# Shaping a minibinder against Peptidase E

The binder covers a surface of Peptidase E, from Flavobacteriales, built mostly of β-strands, where hydrophobic and aromatic side chains lie among charged ones. All structures and binding outcomes here are computed predictions, not measurements.

Target sequence: MKKIKYIITLLVLVFMLSSASNSHEYYVSVTKMEYVKEEKSLQIISQIFIDDFEKLIRERYDENITLAIKDESKMVDVYIEKYLKFKLDIKVNTADVEFNFLGKEYKDDIVYCYLEIENVEAIKTMEVKNEVLFDIYPKQQNILRTKINGNDKSFILIPENNKAVLNFD

Starting binder, 86 residues: MTEEELEEYVSKRFGPNFPPHKKVKDKRFIPGDPEDMTEEELQEMSDEILEVFFGTSDPEYREELFQEYKKLYKRLQELEEEKEEQ

Here is the predicted structure of the unmutated complex.
Amino acid sequence: MKKIKYIITLLVLVFMLSSASNSHEYYVSVTKMEYVKEEKSLQIISQIFIDDFEKLIRERYDENITLAIKDESKMVDVYIEKYLKFKLDIKVNTADVEFNFLGKEYKDDIVYCYLEIENVEAIKTMEVKNEVLFDIYPKQQNILRTKINGNDKSFILIPENNKAVLNFD
Amino acid sequence: MTEEELEEYVSKRFGPNFPPHKKVKDKRFIPGDPEDMTEEELQEMSDEILEVFFGTSDPEYREELFQEYKKLYKRLQELEEEKEEQ
Repeated sequence: MKKIKYIITLLVLVFMLSSASNSHEYYVSVTKMEYVKEEKSLQIISQIFIDDFEKLIRERYDENITLAIKDESKMVDVYIEKYLKFKLDIKVNTADVEFNFLGKEYKDDIVYCYLEIENVEAIKTMEVKNEVLFDIYPKQQNILRTKINGNDKSFILIPENNKAVLNFD
Repeated sequence: MTEEELEEYVSKRFGPNFPPHKKVKDKRFIPGDPEDMTEEELQEMSDEILEVFFGTSDPEYREELFQEYKKLYKRLQELEEEKEEQ
């Protein structure tokens, strides 16, 4: 009888440890875009989970990288910029535009990436392809929210439908 | 550069119209029916839900918030389709 109690107790402990095993629970990012006409600036903030970006950087660029630690490698910014420019593709008025990577910050479990496209005189059309993290997470959902010309728009981009098209005329 | 220095730098470049929100005290959302909201209310609620979603570390609450966000998103898509039919 004692052996059966210990076996059942052990099975419950193994089950609890497996249930407490921390797997990634959310496959989401948010990119917010605001056109500030007075500054001729398309201003962009991408919000990505730290451990997702860390896994991505380790798999694609450098397996020894750790994000959000004291004495973080200066290569982190290089890899983040390279990756975002690879996966976030923006057209304004049918022309490809390249954004500037201004920097990032860590708050809680999130990386906030600050991007900008300068010298944008007007926006009549915009196209955004966002493939961030699709290369490692097939369940990834990339939310895009835009504030442009007094119009607020929202999109959920997935691998099968990864592009948002906006028309303002 | 520190996170605070970068936030100040970005705020200066983007000006007052694009401040990153700091985590605020807990806001308890009481879900409303999206069918009863205007488009402006849906957009404002969507922004609020996402702010809380990224500002909390509670995984059960994050899941609830994301499900609520998807309800608002579905309603926004319906309204956009109605505009295009006109």

Each step makes substitutions in the baseline, the best design so far. Residues belong to the binder unless marked as the target's.

## 1. L6→E, V10→I, Q43→R, Y73→N

Would these substitutions tighten or loosen the predicted grip? Loosen it greatly, so the baseline stays.

In helix 1, L6 rests against target L102, G103 and K104, whereas glutamate only grazes the first; I10 adds contact with target L102. In helix 2, R43 loses glutamine's hydrogen bonds to target R145 and D152. In helix 3, N73 hydrogen-bonds to target S154 instead of I156. Lost packing and hydrogen bonds may both contribute.

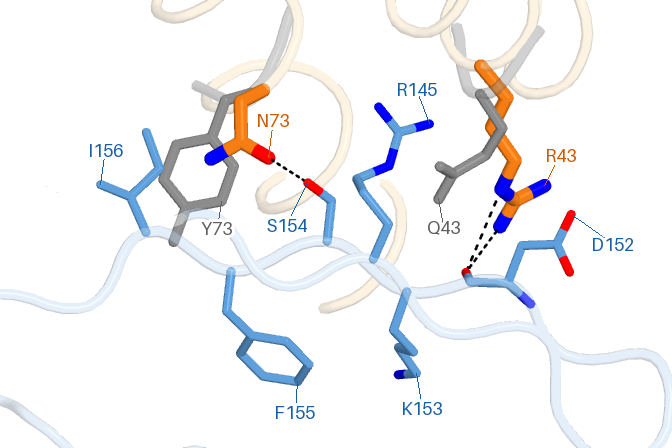
Q43→R and Y73→N near target R145, D152, S154 and I156, with old side chains gray, new ones orange and target residues blue. The close-ups each come from a single predicted structure, whose polar contacts are dashed; a bond that most other predictions lack is treated as absent in the text.

## 2. S57→T

Following S57→T, how does binding compare? It is predicted to be comparable, and serine stays.

Neither side chain at this loop position makes lasting contact with the target.

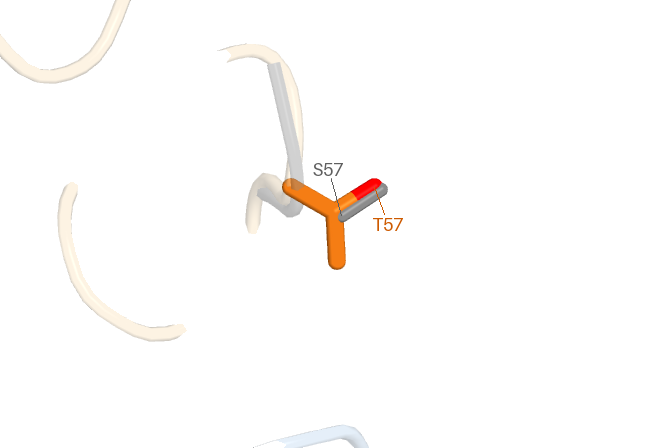
S57→T, with no target residue close enough to draw.

## 3. F14→W

How does the F14→W variant compare in affinity? Its predicted affinity closely matches the baseline's, and it is not kept.

Loop residue F14 touches target Q43 and L102. The larger tryptophan also reaches target I44, I45, Y114 and L115, and hydrogen-bonds to target E116. However, R13 loses its salt bridge to that glutamate, which may offset the gains.

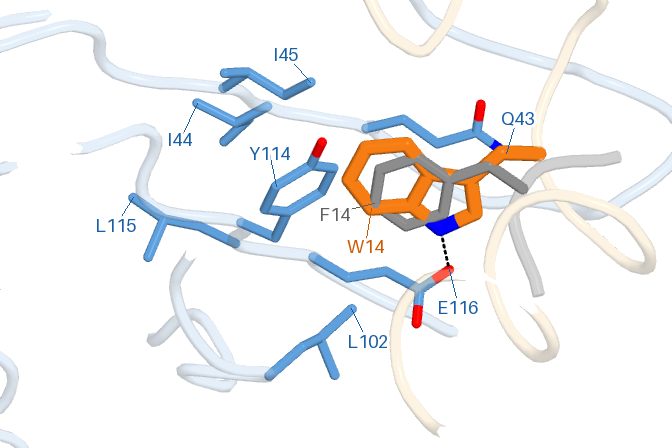
F14→W among target Q43, I45, L102, Y114 and E116.

## 4. F14→W, N17→H, F54→L, Y73→D

Would this variant bind better or worse? Better, by prediction, and it becomes the baseline.

W14 again spreads across the strands. Nearby, N17 only brushes target E34, while histidine hydrogen-bonds to it and touches target K147. In helix 2, L54 retains target V30, Q47 and I110 but leaves F49. D73 gives up aromatic packing and hydrogen-bonds to target S154. Since tryptophan alone changes little, the gain presumably needs at least one of its companions.

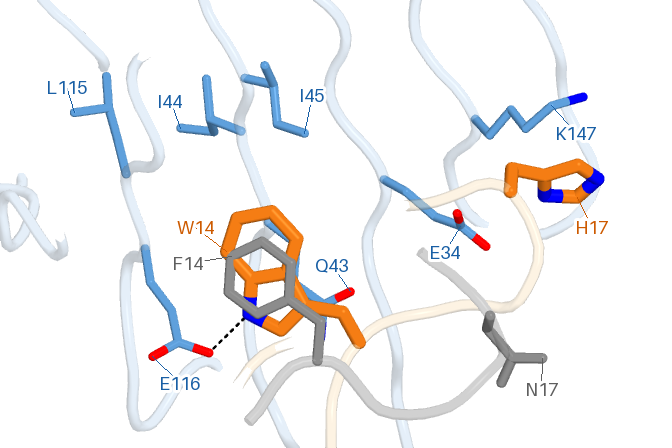
F14→W and N17→H beside target E34, Q43, E116 and K147.

## 5. Q77→K

Does Q77→K make the binder stickier? No, it is modelled as about equally sticky, and glutamine stays.

Both residues hydrogen-bond from helix 3 to the backbone of target S154, so the charge seems to add little.

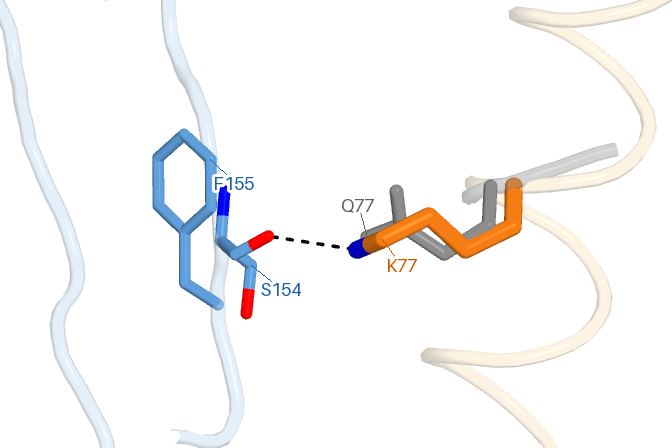
Q77→K beside target S154 and F155.

## 6. Y9→L, V10→Y, F53→Y, R62→Y

Is this variant predicted to be the better binder? No, it is predicted far worse and is dropped.

In helix 1, L9 loses tyrosine's hydrogen bond to target E116, though Y10 gains one to target Y114. Positions 53 and 62, in helices 2 and 3, both leave target Y26, and neutral Y62 cannot replace arginine's salt bridge to target D109. Any of these losses could matter.

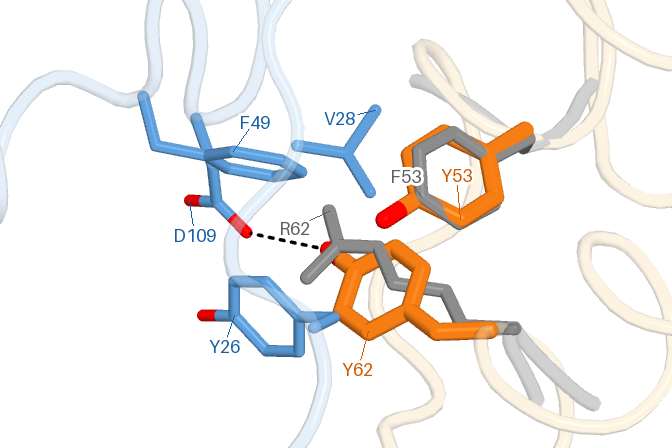
F53→Y and R62→Y near target Y26, V28, F49 and D109.

## 7. G15→S

Would G15→S tighten or loosen the grip? Tighten it, the prediction says, and serine joins the baseline.

Glycine offers only a backbone hydrogen bond to target Q43. Serine keeps it while touching and hydrogen-bonding to target E34, and neighbouring W14 settles against target E116. A small hydroxyl donor facing a carboxylate plausibly secures this loop.

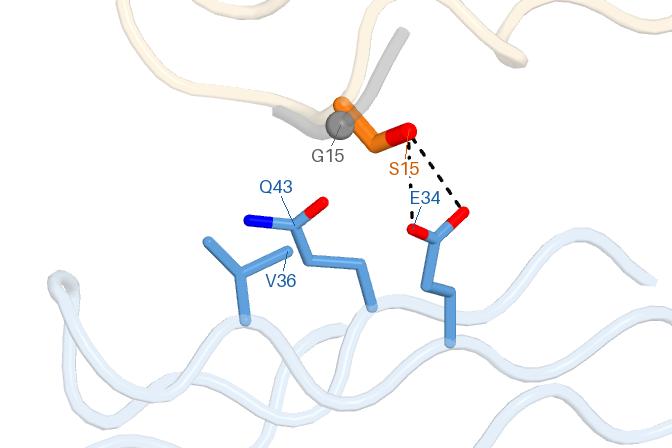
G15→S beside target E34, V36 and Q43.

## 8. E51→D

After E51→D, how does binding compare with the baseline? Computed binding is similar, so glutamate remains.

E51, in helix 2, has no steady target partner, while aspartate pairs with target K32. The cost of shedding water may cancel that salt bridge's benefit.

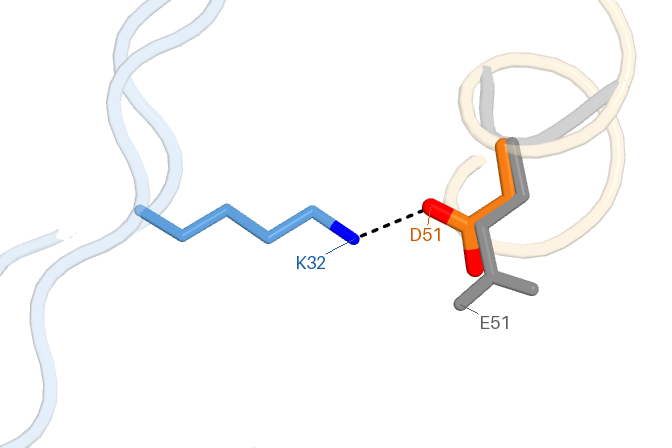
E51→D beside target K32.

## 9. F18→Q

Where does the F18→Q variant stand in affinity? It is predicted to fall short of the baseline, and phenylalanine stays.

This loop's phenyl ring lies across target K32, E34, Q43 and I45. Glutamine hydrogen-bonds to the target backbone but retains packing only with target I45, and W14 loses hold of target E116. The polar bonds apparently cannot replace the ring's fit.

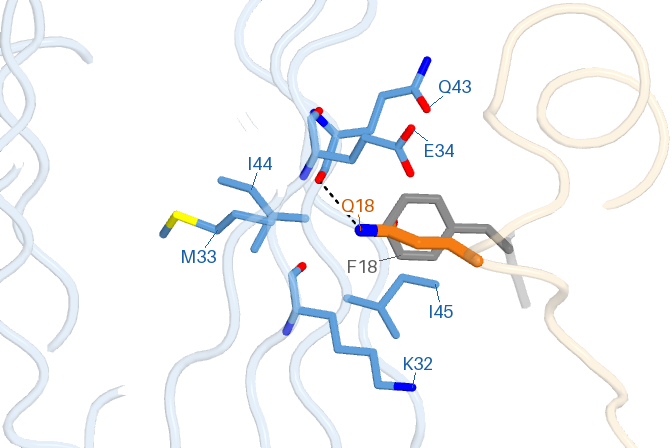
F18→Q among target K32, E34, Q43 and I45.

## 10. P59→E

Would the P59→E variant bind better or worse? Neither; expected binding is about the same, and proline stays.

In helix 3, proline skims target Y26. Glutamate hydrogen-bonds to it through the backbone, with no evident benefit.

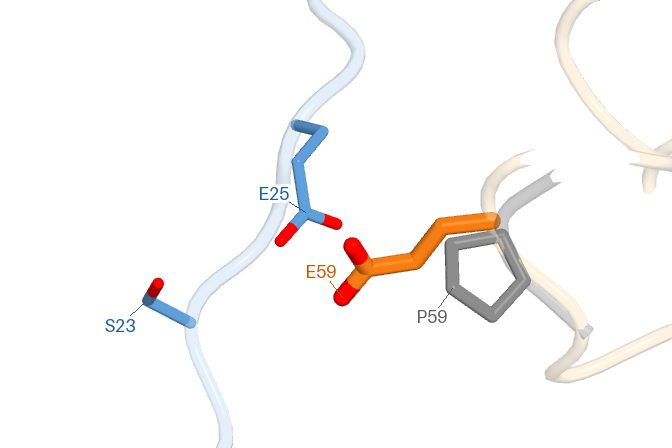
P59→E near target S23 and E25.

## 11. F18→W, E39→M, E51→K, F66→N

Do these substitutions make the binder stickier? No, it is predicted less sticky, and none is kept.

W18 hydrogen-bonds to target Q43 but leaves target E34. In helix 2, M39 and K51 find no lasting target partners. In helix 3, N66 keeps target Y26 but loses phenylalanine's contacts with target V28 and Q141. Replacing either phenylalanine could explain the decline.

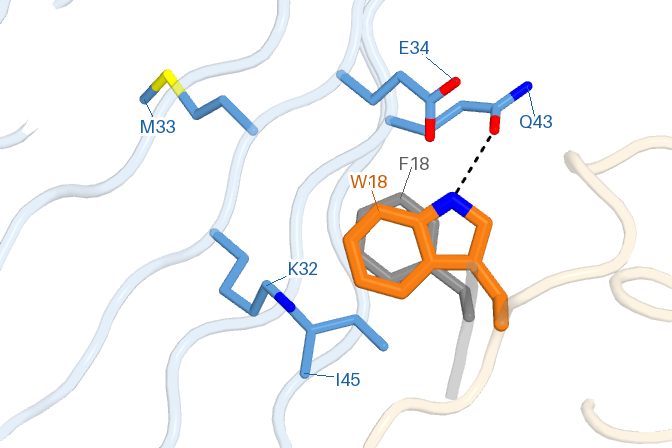
F18→W among target K32, E34, Q43 and I45.

## 12. L6→I

Is the L6→I variant predicted to bind better? No, comparably, so leucine remains.

Isoleucine leaves target L102 but still covers target G103, K104 and Y114, while E3 gains contacts with target E105 and Y106. A similarly sized hydrophobic residue seems acceptable.

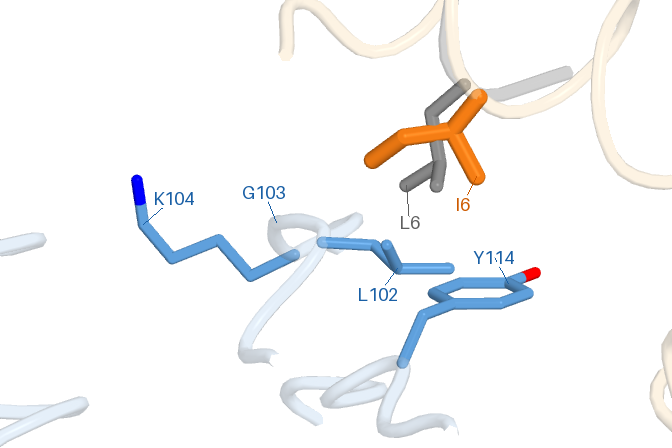
L6→I beside target L102, G103, K104 and Y114.

## 13. Y69→I

Would Y69→I tighten or loosen the modelled grip? Loosen it sharply, so tyrosine stays.

From helix 3, Y69 leans on target I143 and hydrogen-bonds to target S154. Isoleucine, shorter and lacking a hydroxyl, scarcely reaches the surface. Binder Q43 also loses its hydrogen bonds to target R145 and D152, while S46 and D73 engage that arginine. Tyrosine therefore seems to support a wider polar network.

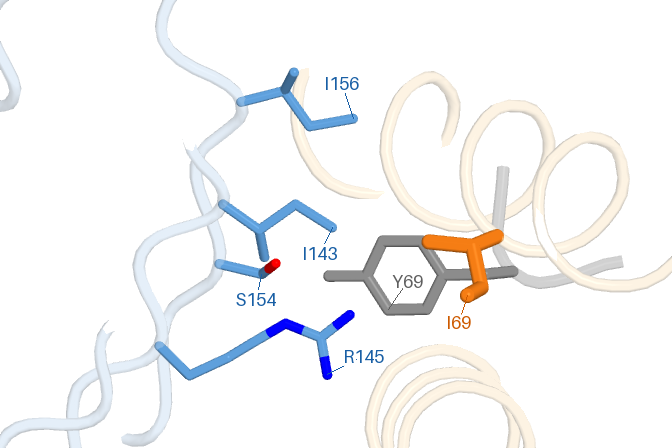
Y69→I near target I143, R145, S154 and I156.

## 14. W14→Q, H21→F, R62→L, E63→Y

Following these substitutions, how does binding compare? It is predicted to be far worse, and the baseline holds.

In the baseline, W14 packs broadly, loop residue H21 touches target Y112, R62 pairs with target D109, and neighbouring E63 hydrogen-bonds to target Y26. The variant cannot be placed reliably on the target, so its contacts are unknown. Removing several anchors together is a plausible cause.

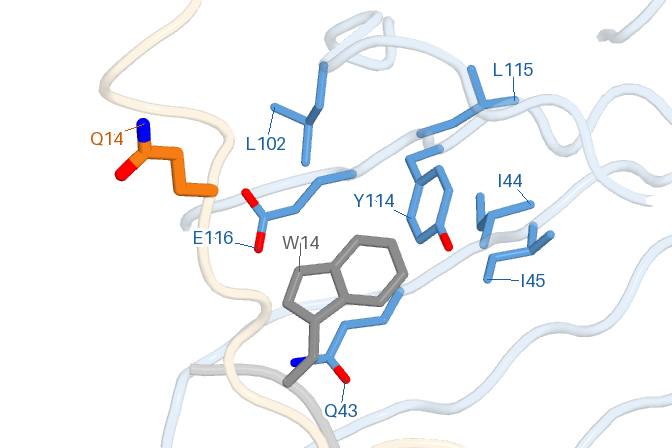
W14→Q, laid onto the earlier design's pose, near target Q43, I45, L102 and E116.

## 15. S15→K, F18→P, G55→N, E63→M

How does this variant's affinity compare with the baseline's? It falls short in the prediction and is set aside.

K15 loses serine's hydrogen bond to target E34, and H17 loses its own. P18 surrenders most of the ring's packing. Position 55, in helix 2, stays peripheral, while M63 touches target Y26 without a hydrogen bond. The loop changes are plausible causes, though neither is isolated.

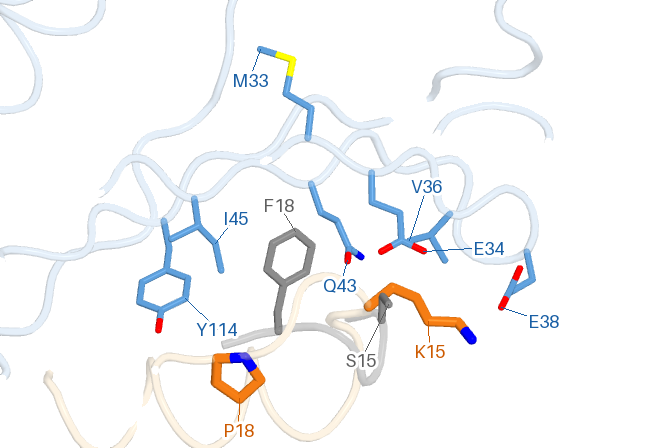
S15→K and F18→P near target E34, V36, Q43 and I45.

## 16. L6→F, S46→N, E63→M, D73→T

Would this variant bind better or worse? Much worse, by prediction, and it is not kept.

F6 loses target K104, M63 leaves target Y26, and T73 lacks aspartate's hydrogen bond to target S154. Position 46, in helix 2, remains marginal. W14 also loses target L115 and E116, suggesting a disturbance beyond the substituted sites.

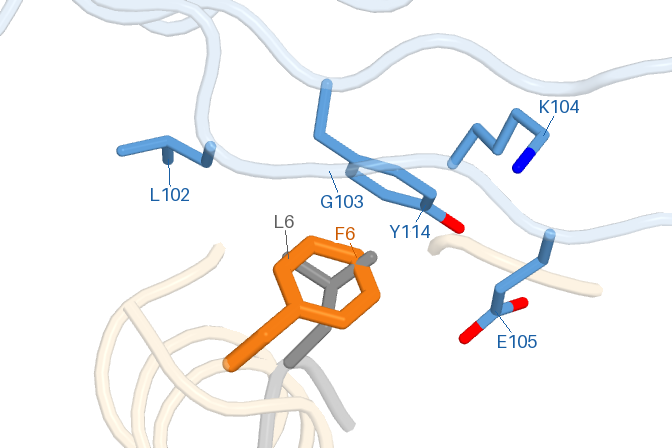
L6→F beside target L102, G103, K104 and Y114.

## What does this target want from a binder?

The best design overall carries F14→W, G15→S, N17→H, F54→L and Y73→D. It is predicted to bind better than the start, with a confidently modelled interface.

Final sequence: MTEEELEEYVSKRWSPHFPPHKKVKDKRFIPGDPEDMTEEELQEMSDEILEVFLGTSDPEYREELFQEYKKLDKRLQELEEEKEEQ

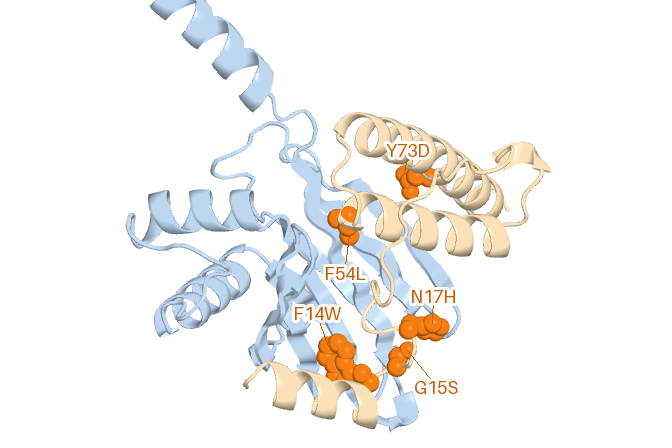
The final complex, with the target pale blue, the binder pale orange and side chains that differ from the start as orange spheres.

In the loop, the predictions favor aromatic residues at 14 and 18, over target Q43 and I45, and a small hydrogen-bond donor at 15 facing target E34. In helix 3, they strongly favor tyrosine over isoleucine at 69, where it reaches target I143 and S154.

Evidence from contacts and combined substitutions is less certain. It favors leucine or isoleucine at 6, histidine at 17, and hydrophobic residues at 50, 53, 54 and 66 over target Y26, V28, V30 and F49. It also supports keeping Q43 by target R145, R62 by target D109, and E63 by target Y26.

The predictions discourage stripping the rings from 18 or 69, or replacing several anchors at once. An extra hydrogen bond or salt bridge does not by itself ensure better predicted binding.